The target is an HPr-rel-A system PqqD family protein from Alphaproteobacteria.

Target sequence: MSAPAQSVFSPTVDLSRLGSLAVSRNGFVFDPKSGQSFTVNATGLTTLELLQGGISAREIAMKLAEVYRVPLEIALGGVEGFLRQLARNLP

Starting nanobody, numbered sequentially like the target: QVQLQESGGGLVQAGGSLRLSCAASGRTISNYDMGWFRQAPGKEREFVAAVLWSNGKTYNADSVKGRFTISRDNAKNTVSLQMNSLKPEDTAVYYCAAIDLGSVRPEPDIYWGQGTQVTVSS

All structures and binding effects here, however plausible, are computed predictions rather than measurements.

In the first round, Gly102→Val is predicted to leave the binder about as potent at binding the target as the starting sequence. This CDR3 glycine only grazes the target, while valine rests against target Thr43, Thr47, Gly78 and Phe82. Binder Asp109 loses a hydrogen bond to the target Thr43 backbone, which may offset the added packing. The parent sequence stays as it is.

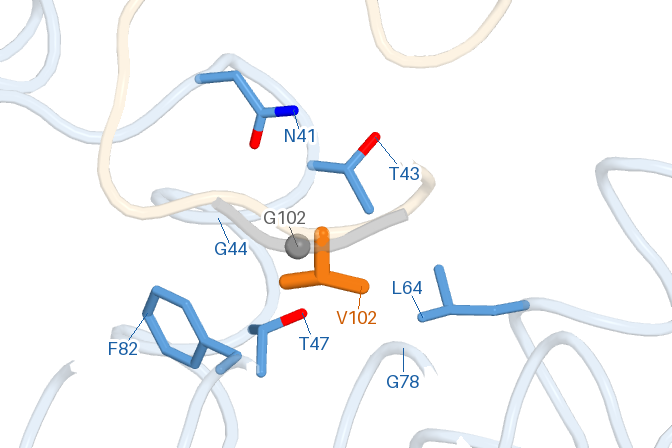
Gly102→Val near target Thr43, Thr47 and Phe82, with the old side chain in gray, the new one in orange and target residues in blue. Throughout, dashed lines are the polar contacts of just the one model drawn; the description keeps to bonds found in a majority of the models.

What Asp33→Tyr + Val104→Thr does, according to the prediction, is boost binding. Position 33 in CDR1 touches target Ile74 either way, but an aromatic ring plausibly suits that greasy side chain better than a carboxylate does. In CDR3, threonine keeps valine's packing on target Phe38, Phe82 and Gln85, gives up Val40, and adds hydrogen bonds to Gln85 and Asn89. Either mutation could be responsible, and both enter the parent sequence.

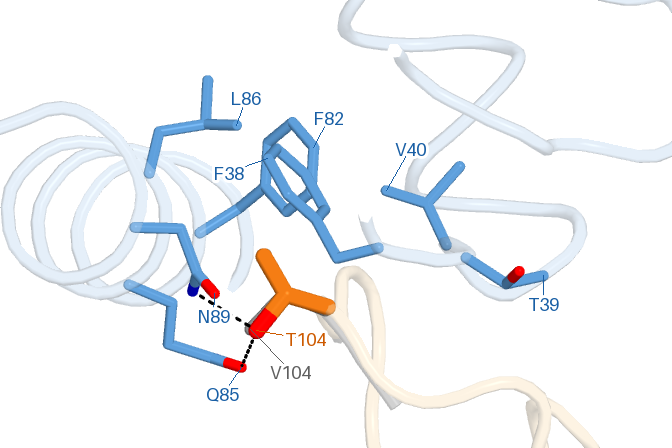
Val104→Thr among target Phe38, Phe82, Gln85 and Asn89.

The expected effect of Tyr33→Asp + Ser103→Phe is that binding gets much weaker. Ser103 in CDR3 packs against target Asn41 and hydrogen-bonds to it. Phenylalanine keeps only the backbone-to-backbone bond and reaches into the hollow lined by target Thr47, Leu64, Val79 and Phe82. Meanwhile, the binder's framework residues Phe37 and Phe47 lose contact with target Val70 and Ile74, respectively. The ring may be shifting the binder, though returning a charge to position 33 could also hurt.

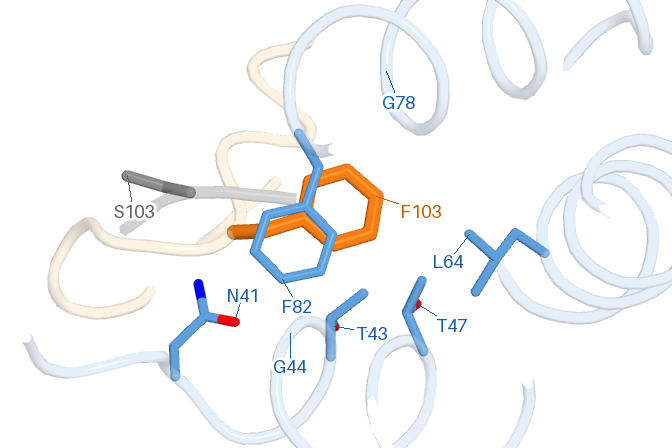
Ser103→Phe with target Asn41, Thr47, Leu64 and Phe82.

Consider Arg105→Asp, which tends to worsen predicted binding. Arg105 in CDR3 pairs its backbone with those of target Thr39 and Asn41, and aspartate keeps only the Thr39 bond. No salt bridge is at stake, so I suspect the side chain matters through its effect on the loop's shape.

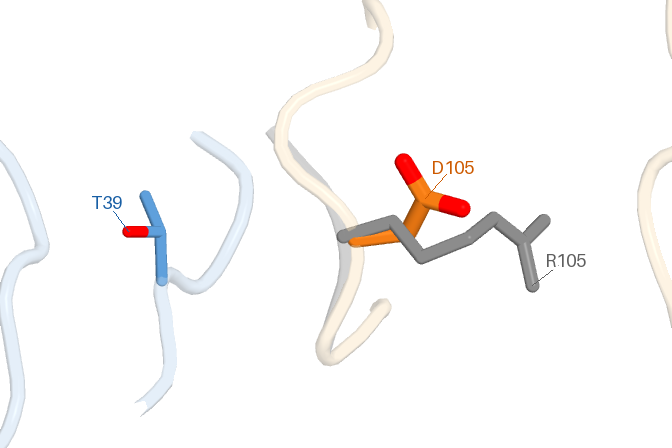
Arg105→Asp beside target Thr39.

In our computational screen, Ser103→Glu + Asp109→Phe is predicted to weaken binding sharply. The variant has no reliable docked structure, so only the old contacts can guide us. Both CDR3 residues hydrogen-bond to target Asn41, and Asp109 also bonds to target Thr43 and Tyr68. Phenylalanine cannot replace those side-chain bonds, and glutamate adds length and charge where a small serine sat.

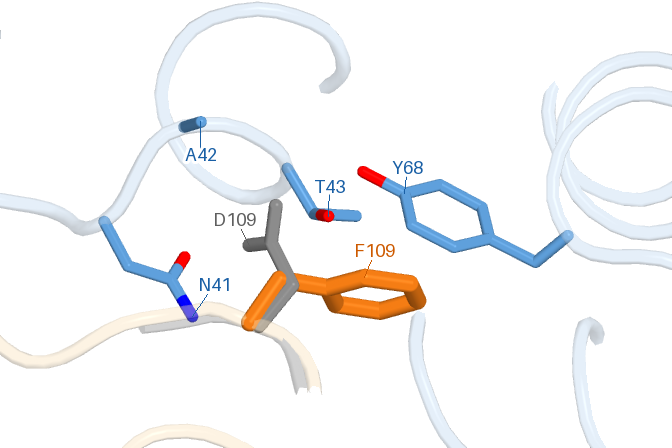
Asp109→Phe, laid onto the earlier design's pose, near target Asn41, Thr43 and Tyr68.

With Leu101→Gly, the modelled binder appears to bind far less tightly. Leu101 in CDR3 leans on target Tyr68, and without it no convincing complex emerges. Glycine removes the hydrophobic side chain and loosens the backbone, so this leucine is probably an anchor.

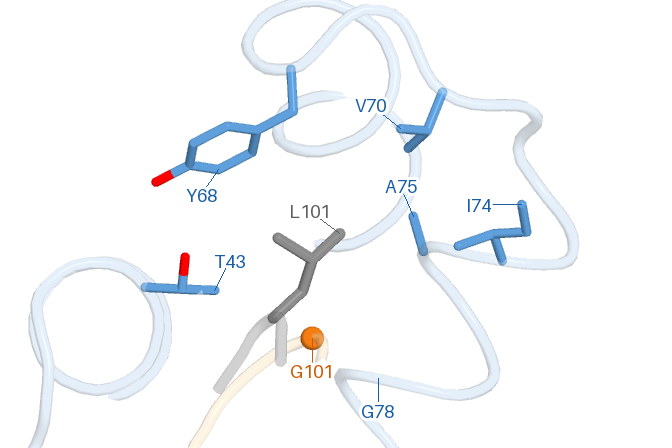
Leu101→Gly near target Tyr68, Val70 and Ala75.

Gly102→Trp + Pro108→Leu is expected to render the binder much less potent than the parent sequence. Gly102 now makes a backbone hydrogen bond to target Gln85, while Pro108, also in CDR3, only brushes target Asn41. Again the binder cannot be placed with confidence. Tryptophan could be too bulky, and losing proline could relax a useful bend.

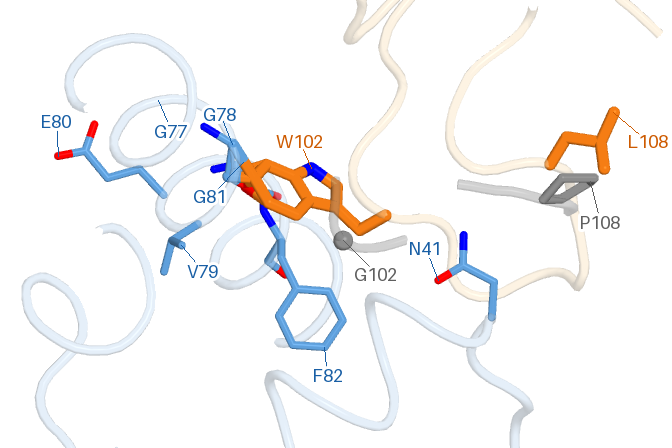
Gly102→Trp + Pro108→Leu with target Asn41, Gly78, Val79 and Phe82.

What Asp100→Gly does in the model, basically, is boost binding. Both versions of this CDR3 residue make the same backbone hydrogen bond to target Asn41, so the contacts don't explain the gain. Perhaps shedding an unneeded charge or freeing the backbone helps the loop settle. Gly100 joins the parent sequence.

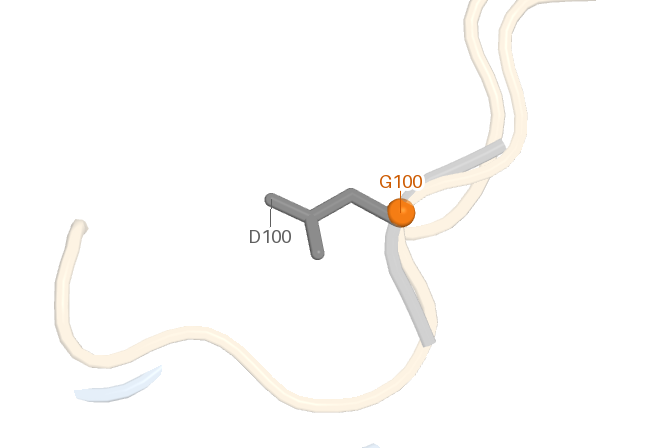
Asp100→Gly, with no target residue close enough to be drawn.

The expected effect of Tyr59→His + Pro108→Asp is that binding gets far weaker. In CDR2, histidine still lies against target Glu73 and Ile74, and in CDR3, Asp108 even gains a backbone hydrogen bond to target Asn41. However, binder Thr104 loses its bond to target Asn89, and binder Asp109 loses its bond to target Tyr68. That suggests a disturbed CDR3, although the smaller, more polar ring at 59 may share the blame.

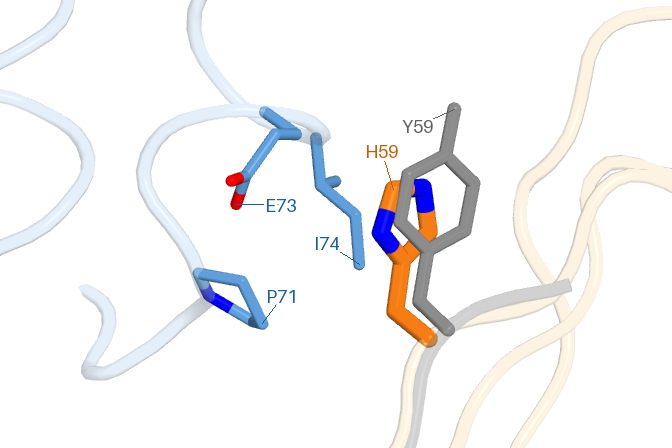
Tyr59→His against target Pro71, Glu73 and Ile74.

Consider Pro106→Val, which worsens predicted binding greatly. Valine touches target Thr39 just as this CDR3 proline does, but two nearby hydrogen bonds disappear: binder Arg105 to the target Thr39 backbone, and binder Thr104 to target Asn89. Proline's rigid ring probably holds its neighbours in position.

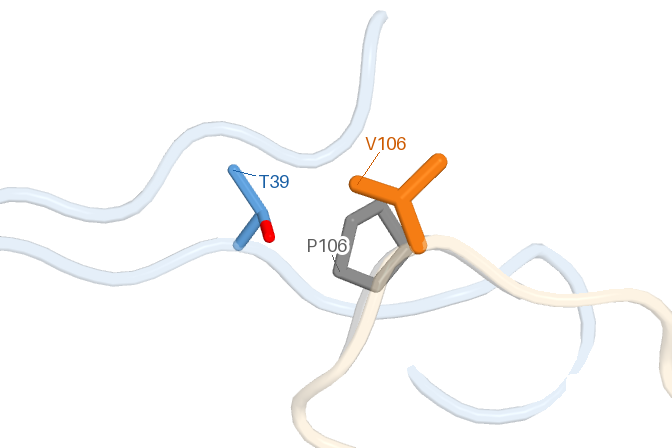
Pro106→Val next to target Thr39.

Computationally, Gly102→Ile + Glu107→Asp is predicted to weaken binding. Isoleucine trades glycine's backbone bonds to target Thr43 and Gln85 for packing that reaches as far as target Leu64 and Val79. Asp107, further along CDR3, gains a backbone bond to target Asn41, which glutamate hardly touches. But binder Thr104 loses its backbone bond to target Gln85, hinting that filling the hollow this deeply displaces the loop.

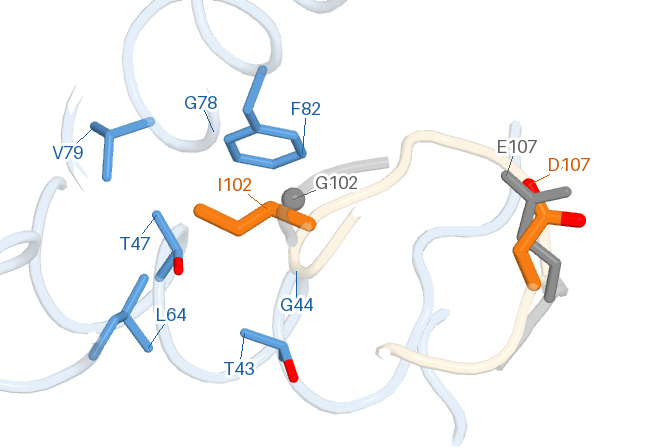
Gly102→Ile + Glu107→Asp with target Thr43, Leu64, Val79 and Phe82.

With Tyr59→Phe + Leu101→Phe, the binder appears in the model to bind less tightly. Phe59 keeps tyrosine's contacts with target Glu73 and Ile74, and Phe101 adds target Val70 to leucine's contact with Tyr68. Nothing here accounts for the drop, and the lost hydroxyl and the larger side chain both remain suspects.

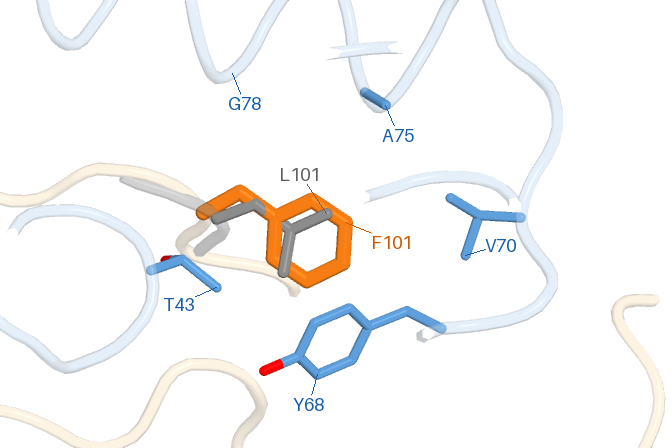
Leu101→Phe near target Tyr68, Val70 and Ala75.

Leu101→Phe + Ser103→Asp may make the binder far less potent, going by the prediction. Aspartate preserves serine's contacts with target Asn41, and Phe101 spreads across target Thr43, Tyr68 and Val70, while binder Asp109 loses its hydrogen bond to that tyrosine. The ring may crowd this corner, and a charge at 103 may be costly so near a hydrophobic hollow.

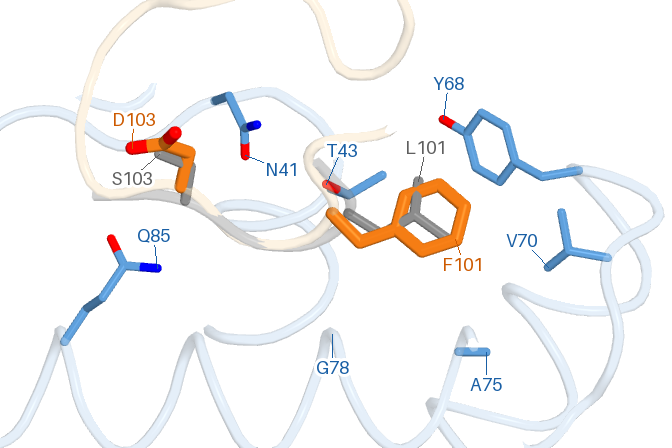
Leu101→Phe + Ser103→Asp with target Asn41, Thr43, Tyr68 and Val70.

What Gly102→Phe is predicted to do is reduce binding drastically. The ring packs against target Thr47, Leu64, Gly78, Val79 and Phe82, but glycine's backbone bonds are gone. Binder Thr104 also loses its packing on target Phe38 and Gln85, along with a hydrogen bond to the latter. Since this mutation comes alone, it is good evidence that too much bulk at 102 pries a useful neighbour away.

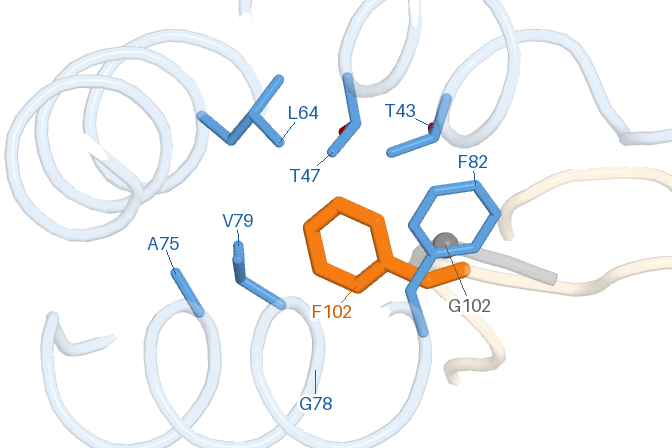
Gly102→Phe among target Thr47, Leu64, Val79 and Phe82.

The predicted effect of Arg105→Tyr + Asp109→Glu is that binding gets weaker. Tyrosine keeps both of arginine's backbone bonds to target Thr39 and Asn41. The longer glutamate still bonds to target Asn41 and Thr43 and adds the Ala42 backbone, but no longer hydrogen-bonds to Tyr68. That bond may be worth more than its replacement, though the two mutations cannot be separated.

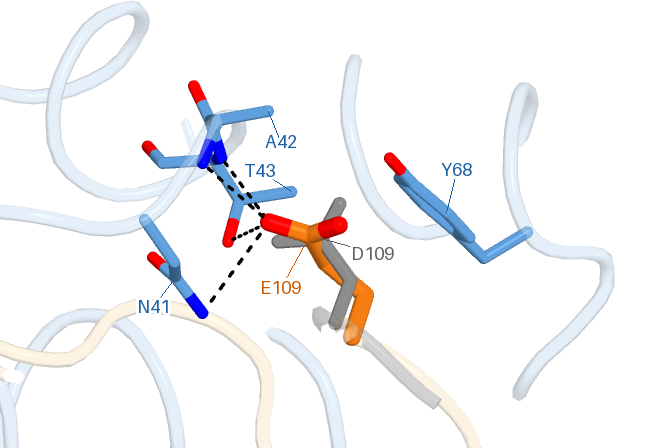
Asp109→Glu near target Asn41, Ala42, Thr43 and Tyr68.

Consider Ile99→Met + Gly102→Trp, which comes out much worse for predicted binding. Position 99 in CDR3 merely swaps a glancing contact with target Ile74 for one with Val70. Tryptophan fills the hollow and hydrogen-bonds to target Thr47, but binder Thr104 comes off target Phe38 and Phe82 and loses its backbone bond to Gln85. This resembles the crowding inferred for phenylalanine at 102.

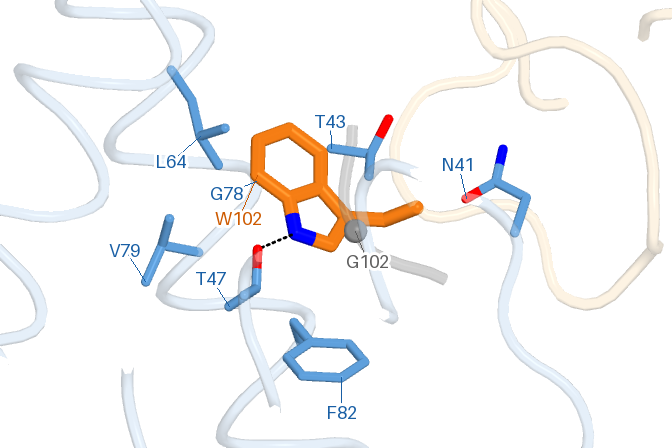
Gly102→Trp with target Thr43, Thr47, Leu64 and Phe82.

In our screen, Leu52→Arg + Gly102→Val is predicted to strengthen binding. Valine replaces glycine's backbone bonds with packing on target Thr43, Thr47, Gly78 and Phe82, stopping short of Leu64 and Val79. Binder Thr104 keeps its contacts and adds target Leu86, and binder Leu101 adds target Ala75, though binder Asp109 loses its bond to target Asn41. In CDR2, Leu52 has no stable contact, and arginine lands near target Arg84, a like-charge pairing that explains no gain. Valine alone was neutral in the starting sequence, so the credit is uncertain. Both mutations enter the parent sequence.

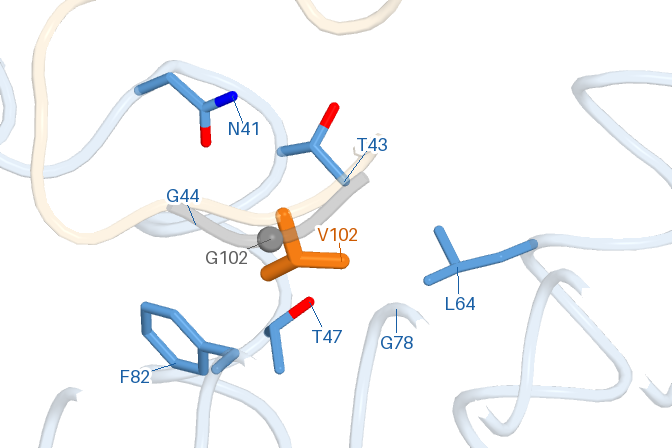
Gly102→Val against target Thr43, Thr47, Gly78 and Phe82.

With Tyr33→Asp + Pro106→Lys, the binder appears to bind much less tightly in the model. Tyr33 covers target Ile74 and Gly77, whereas aspartate reaches only Ile74. Lysine barely reaches target Thr39, on which proline rested, and binder Thr104 slips off target Leu86. Both the lost aromatic surface and a looser CDR3 could contribute.

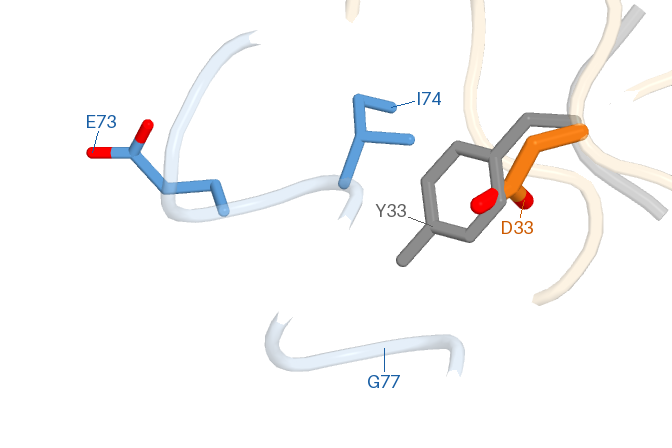
Tyr33→Asp near target Glu73, Ile74 and Gly77.

The best design overall carries Asp33→Tyr + Leu52→Arg + Asp100→Gly + Gly102→Val + Val104→Thr. It has a confidently modelled interface and is predicted to bind far better than the starting nanobody.

Final sequence: QVQLQESGGGLVQAGGSLRLSCAASGRTISNYYMGWFRQAPGKEREFVAAVRWSNGKTYNADSVKGRFTISRDNAKNTVSLQMNSLKPEDTAVYYCAAIGLVSTRPEPDIYWGQGTQVTVSS

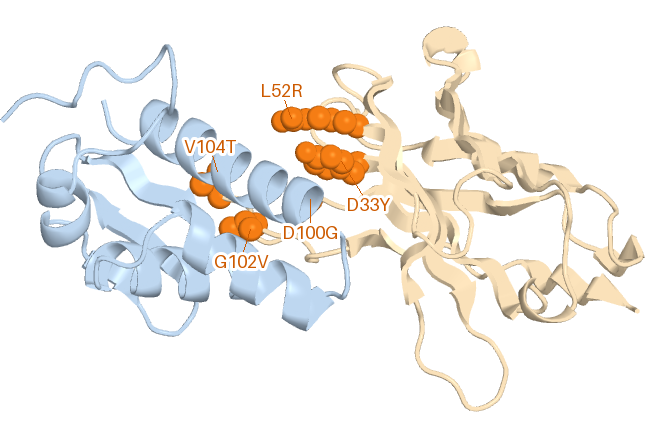
The whole final complex, with the target in pale blue, the binder in pale orange and side chains that differ from the start as orange spheres.

For this target, the predictions favor an interface carried mainly by CDR3. Keep leucine at 101 against target Tyr68, and a small residue at 102, valine or glycine, by target Thr43 and Phe82. Small, neutral Ser103 and Arg105 supply backbone pairing with target Asn41 and Thr39. Threonine at 104 offers both packing on target Phe38 and Phe82 and hydrogen bonds to Gln85 and Asn89, while Asp109 has the right reach for target Tyr68. Glycine is preferred to aspartate at 100.

Outside CDR3, the favored design sets the binder's aromatic Tyr33, Phe37, Phe47 and Tyr59 around target Val70, Pro71 and Ile74, and pairs binder Glu44 with target Arg69 in a salt bridge. Arg52 is part of that design, but its role is unexplained.

The predictions argue against replacing Pro106 and, less directly, against replacing Pro108 or putting acids at 33 and 103. Above all, avoid large rings at 102 or 103: they add contacts in the target's hydrophobic hollow, but apparently at the expense of the contacts that hold the binder in place.